Designing a minibinder against a bacterial SnoaL-like domain protein

The target, a bacterial SnoaL-like domain protein, has this sequence: MTERYGNADQLRSIDKIRDDHVMALNSGDADAWVAQFADDGVQMPPNAPENVGKTQIGQWSAGFLSTFKVQFELDVDEVRVIGDWAFERGDYVIGLNPVAGGPSMGERGKYITIYHYGDRNGWRIARDIWNSNNPLSA

The starting design is a 94-residue helical minibinder: AKGVARAMVKQFMKSGKSVEEIIKELKENYGEIVDNASQGRSEEEIKEAKENLDKLLELHKKLLESGKFDEKLLDEADEAWARLVKFNFGIDMS

Co-folded model of the target and the binder:
């Protein structure tokens, strides 16, 4: 059961950002992926440096989608709106097919997304962090 | 994560491009990606990543020029690919 706290309009706007983010990944659209972030957004991939601002997020995202074809799903556990901020946590399943060739890969993991409401663009992703459920390699 | 280099070499052989064109395109594409992933890394990590990219390019060049699927070269190239993907995206392909 997804726990949701916020008024209906706020939650609907956040749902749309999430859905557009998922669609961008599944369609290989790096520009659409980056568009979901706030201008000062921070993307925090596992085992790699963080990406600060749309330029760094865009370079990482374009590189990632040029390397892998992606199948991506989320299962949202909790969304909570507090003023102009919201946080969301859940689980993800991702499939990765190297475009260069070779075997398919995949994992299940968990994430937190922090959203911020801005005057110009409304709700956008302010912080995005995730990591795999897989044990570390020996 | 084995098999990436073999798949790439097969794809490149079907492309009709010269070995020189293929290596140039790989270097340009992954050179930019490595440069982006180098932000926030130590000088030693960046040096190792660039050396690994050079090794990856040389291994693919040898495989393409020979036209043979030398298993030792393929294994080394797979290791270089795994290091590249881990440096760029934090993903363990092993």
């Amino acid at each position: 059961m997804t726990e949701r706290y916020g008024n209906a309009d706020q939650l609907r706007s956040i749902d749309k950002i999430r859905d557009d983010h998922v669609m961008a990944l599944n369609s290989g659209d790096a520009d659409a992926w980056v568009a979901q972030f706030a201008d000062d957004g921070v993307q925090m991939p596992p085992n790699a440096p963080e990406n600060v601002g749309k330029t760094q997020i865009g370079q990482w995202s374009a590189g990632f989608l040029s390397t892998f074809k992606v199948q991506f799903e989320l299962d949202v556990d909790e969304v909570r709106v507090i003023g102009d901020w919201a946080f969301e946590r859940g689980d993800y399943v991702i499939g990765l097919n190297p475009v260069a060739g070779g075997p398919s890969m995949g994992e299940r993991g968990k994430y937190i997304t922090i959203y911020h409401y801005g005057d110009r663009n409304g709700w956008r992703i302010a912080r995005d962090i995730w990591n795999s459920n897989n044990p570390l390699s020996a | 994560a084995k098999g990436v280099a073999r798949a790439m070499v097969k794809q490149f052989m079907k492309s009709g491009k010269s070995v020189e064109e293929i290596i140039k395109e790989l270097k340009e594409n992954y050179g930019e990606i490595v440069d982006n992933a180098s932000q926030g890394r130590s000088e030693e990590e960046i040096k190792e990543a660039k050396e690994n990219l050079d090794k990856l390019l040389e291994l693919h060049k040898k495989l393409l020029e020979s036209g043979k699927f030398d298993e030792k070269l393929l294994d080394e190239a797979d290791e270089a690919w795994a290091r590249l993907v881990k440096f760029n995206f934090g993903i363990d392909m092993s």

The binder's fourth helix sets F89 against target W60, G63, F64 and T67, and V85 against target F68. Its first helix rests on target A100 and G101, its second on Q59 and G63. A loop brings binder R41 to target P49, and the tail reaches target M105 and S137. All structures and binding outcomes here are computed, not measured.

1. Is the candidate with R to K at position 41 predicted to be the better binder? Result: No, predicted far worse. Binder R41 lies against target P49, but with lysine the complex has no reliable pose. Both residues are positive, so arginine's broad, flat tip may matter more than charge.

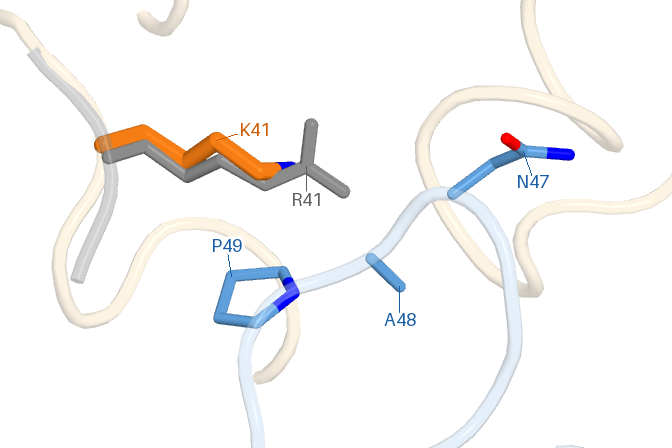
R to K at position 41 near target N47, A48 and P49, with the old side chain gray, the new orange and target residues blue. These views use one predicted model apiece and draw its polar contacts as dashes; the text follows the consensus of the predictions, so the two can differ.

2. What follows from N to Y at position 36 with R to A at position 41? Result: Greatly reduced predicted binding. The original residues meet target Q59 and P49 respectively, and the candidate cannot be placed with confidence. Losing arginine is a plausible cause, though tyrosine may contribute.

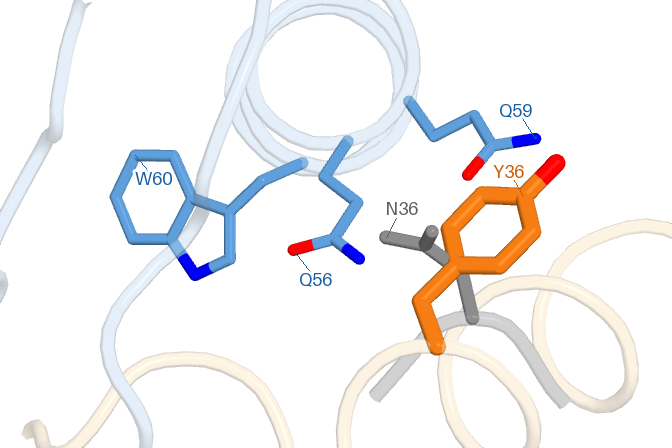
N to Y at position 36 near target Q56, Q59 and W60.

3. What comes of Q to R at position 11 with S to N at position 94? Result: Improvement, predicted to be large. Binder position 11, previously without a stable contact, now grazes target V99, A100 and G101. N94 turns a faint contact with target S137 into a backbone hydrogen bond. Binder R41 also gains a hydrogen bond to target N47's backbone and packing against A48, while binder D92 bonds to S137's backbone. Credit cannot be divided, and both substitutions enter the working design.

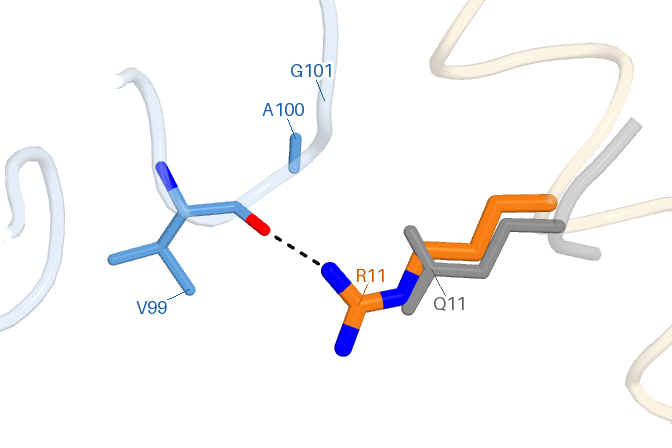
Q to R at position 11 near target V99, A100 and G101.

4. Would I to V at position 33 be preferred over the working design? Result: No, the working design is predicted to bind far better. Isoleucine sits against target G63, whereas valine only brushes G63 and Q59. The new contacts of binder R41 and D92 also disappear. Glycine has no side chain, so the binder probably needs isoleucine's extra reach.

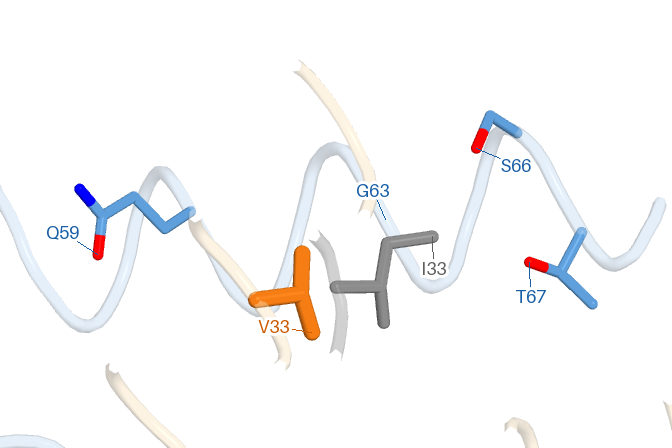
I to V at position 33 near target Q59, G63, S66 and T67.

5. Is I to W at position 91 worth synthesizing for tighter binding? Result: No, it is predicted to bind far worse. Isoleucine nestles against target F64 and L96, while tryptophan leaves no dependable pose. Its large, rigid rings probably overfill this hydrophobic spot.

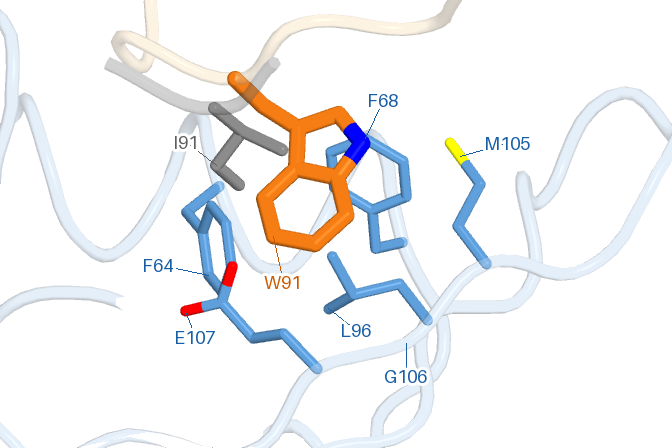
I to W at position 91 near target F64, F68, L96 and M105.

6. Does N to I at position 36 with D to A at position 92 make a better binder? Result: No, predicted far worse. Binder position 36 still meets target Q59, but alanine cannot replace aspartate's hydrogen bonds to target S137. Binder Q39 also stops packing against target Q56. The lost bonds are a likely cause, though neither substitution is tested alone.

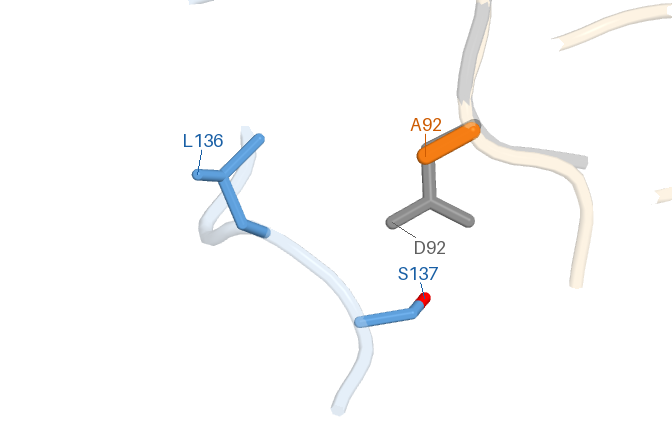
D to A at position 92 near target L136 and S137.

7. What is the consequence of F to N at position 12? Result: Greatly enhanced predicted binding. Neither residue contacts the target consistently, yet binder W81 gains packing against target F68 and P98, and binder M93 against F68. The effect looks indirect, perhaps a shift in how the helices settle. N12 joins the working design.

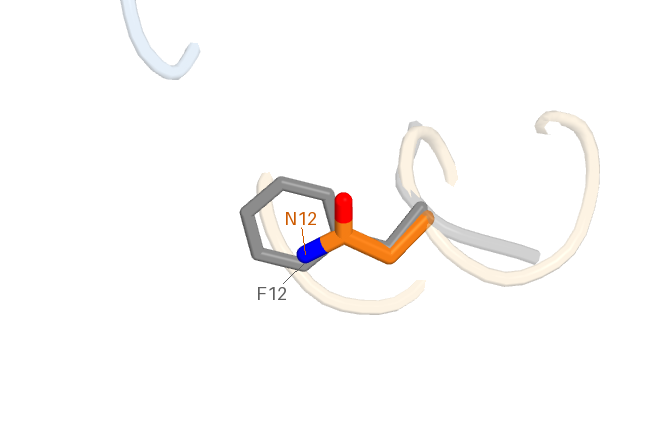
F to N at position 12, with no target residue close enough to be drawn.

8. Which word describes G to M at position 40 with F to N at position 89? Result: Decline, predicted to be steep. Binder G40 skims target P49, and F89 spans target W60, G63, F64 and T67. The candidate has no trustworthy pose. Small, polar asparagine probably cannot cover that patch, though losing a flexible glycine may also hurt.

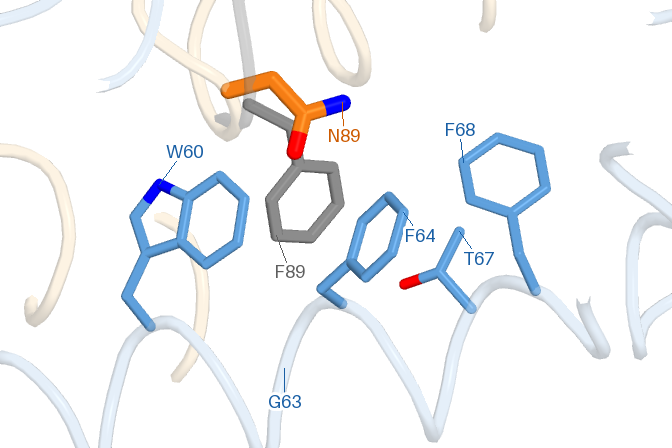
F to N at position 89, laid onto the earlier design's pose, near target W60, G63, F64, T67 and F68.

9. Would R to K at both positions 11 and 41 be preferred? Result: No, the working design is predicted to bind better. By now binder R11 hydrogen-bonds to target V99's backbone, whereas K11 only grazes V99 and A100. K41 keeps target P49 but loses A48 and the bond to N47. Arginine's reach and multiple hydrogen-bond donors may suit these backbone sites better.

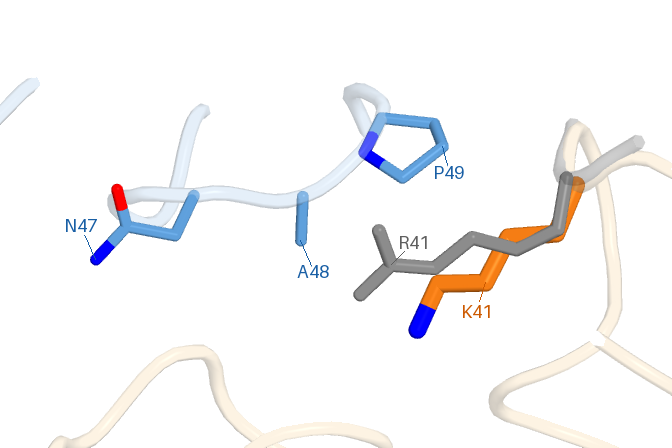
R to K at position 41 near target N47, A48 and P49.

10. Is V to L at position 85 worth making? Result: No, it is expected to bind far worse. Both residues lie against target F68, but binder W81 loses F68 and P98, and binder I91 trades target F64 for F68. The longer leucine seems to disturb its neighbours' fit.

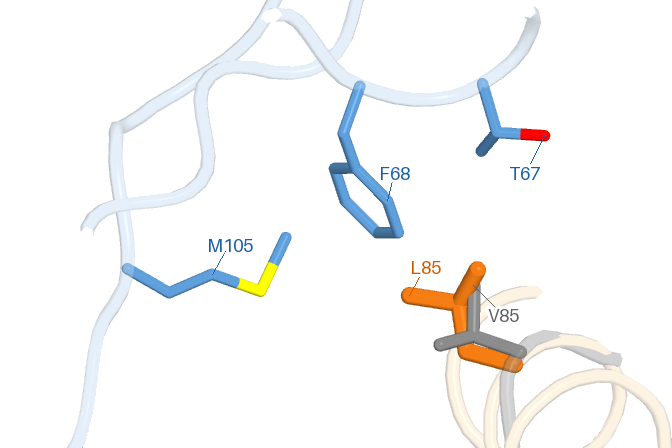
V to L at position 85 near target T67, F68 and M105.

11. Does Y to K at position 30 with V to S at position 85 bind better? Result: No, predicted far worse. Lysine loses tyrosine's faint contact with target A100, and serine scarcely reaches target F68, which binder F89 and I91 now meet. Serine may be too small and polar here, although the substitution at position 30 could share the blame.

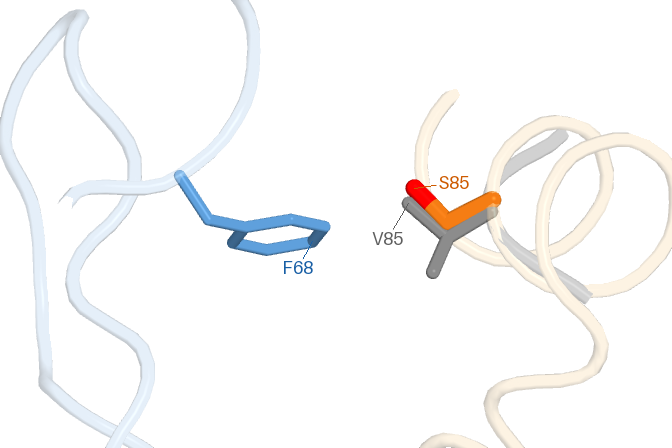
V to S at position 85 near target F68.

12. How does A to E at position 7 affect binding? Result: Essentially unaltered predicted binding. Glutamate keeps alanine's contact with target G101 and adds G102, without evident benefit. This spot appears to tolerate a longer, charged side chain. The working design keeps A7.

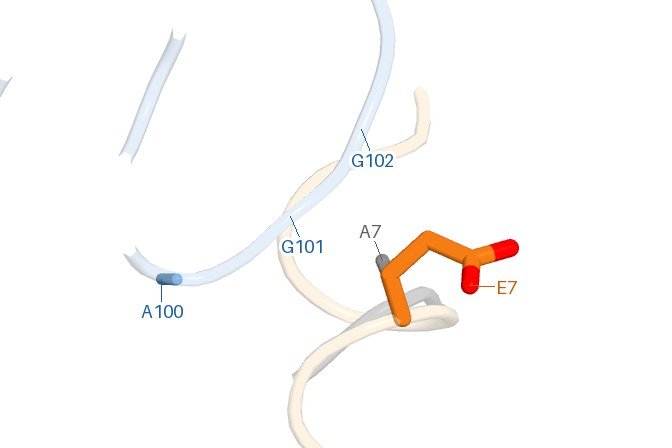
A to E at position 7 near target A100, G101 and G102.

13. Which word sums up Q to H at position 39 with M to L at position 93? Result: Improvement, as predicted. Glutamine hydrogen-bonds to target Q56; histidine bonds to target N51 instead and lies against both, perhaps helped by its flat, polar ring. Binder L93 keeps target M105 but gives up F68, and binder N88 gains a backbone hydrogen bond to target W60. Both substitutions are carried forward.

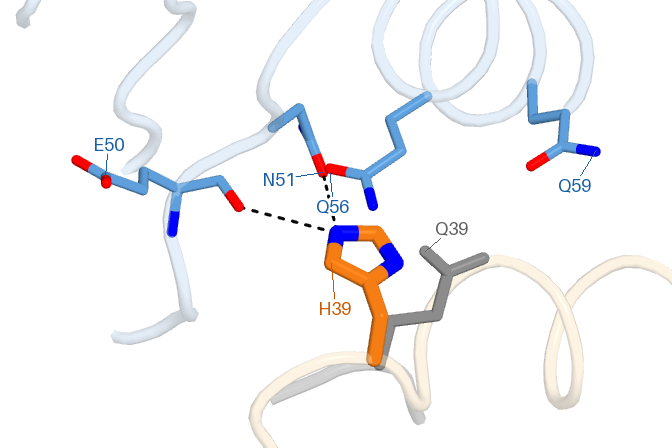
Q to H at position 39 near target E50, N51, Q56 and Q59.

14. Would R to F at position 41 with F to Q at position 89 be preferred? Result: No, the working design is predicted to bind far better. No credible pose emerges. Phenylalanine's side chain cannot make arginine's hydrogen bond to target N47, and glutamine offers no aromatic ring to target W60 and F64. Either loss might suffice.

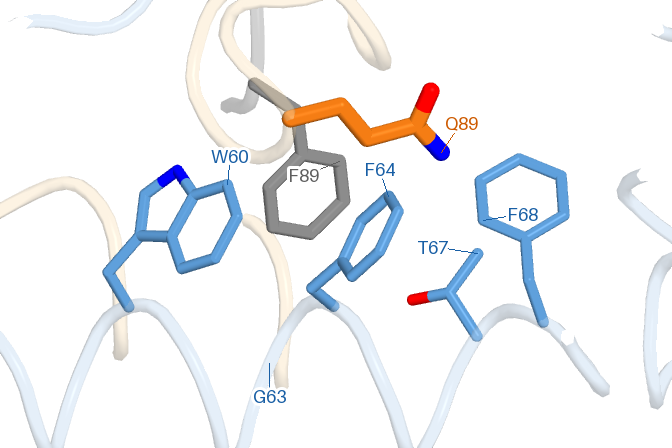
F to Q at position 89 near target W60, G63, F64, T67 and F68.

15. Is N to Y at position 36 with G to I at position 40 worth synthesizing? Result: No, it is predicted to bind far worse. Tyrosine retains the contact with target Q59, and isoleucine meets target P49 more fully than glycine does, so contacts do not explain the drop. Branched isoleucine might strain the binder's loop.

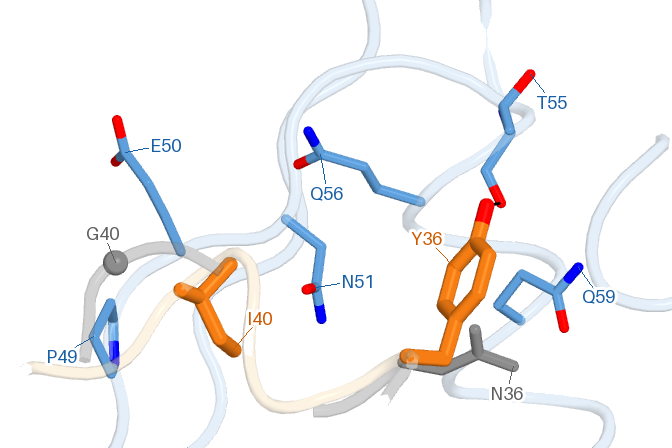
N to Y at position 36 and G to I at position 40 near target P49, N51, Q56 and Q59.

16. Does A to P at position 1 with L to M at position 93 make a better binder? Result: No, predicted comparable. Proline drops alanine's slight contact with target M105, while methionine keeps M105 and regains target F68. This hints, without isolating it, that H39 supplies the gain in candidate 13. Neither substitution is kept.

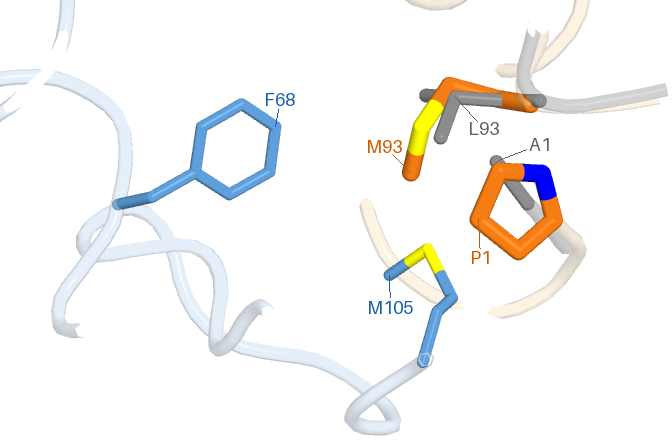
L to M at position 93 and A to P at position 1, with target F68 and M105.

The best design is candidate 13, carrying R11, N12, H39, L93 and N94. It has a confidently modelled interface and is predicted to bind far better than the start: AKGVARAMVKRNMKSGKSVEEIIKELKENYGEIVDNASHGRSEEEIKEAKENLDKLLELHKKLLESGKFDEKLLDEADEAWARLVKFNFGIDLN

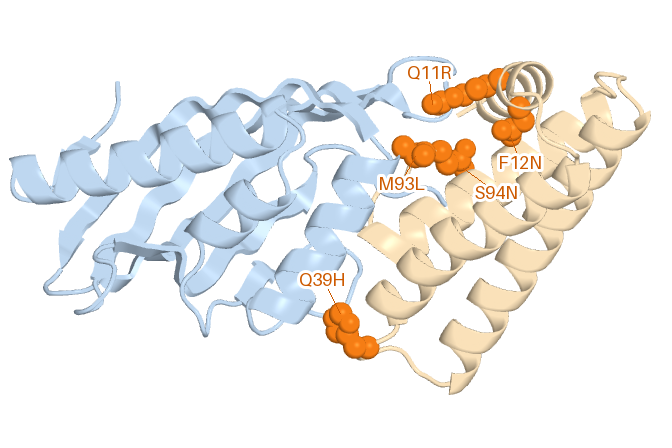
The final complex, with the target pale blue, the binder pale orange and side chains differing from the start as orange spheres.

For this target, the predictions favor a closely fitted hydrophobic centre: aromatic F89 over target W60 and F64, I33 against G63, I91 against F64 and L96, and W81 with compact V85 against F68. Leucine or methionine at binder position 93 appears to suit target M105.

Around that centre they favor hydrogen bonds: R11 and R41 to the backbones of target V99 and N47, H39 to target N51, and D92 and N94 to target S137. They also prefer asparagine to phenylalanine at binder position 12, outside the direct interface.

The predictions argue against replacing R41, shortening I33, or enlarging V85 or I91. Evidence from paired substitutions also discourages polar residues at 85 or 89, alanine at 92, and bulky residues at 36 or 40.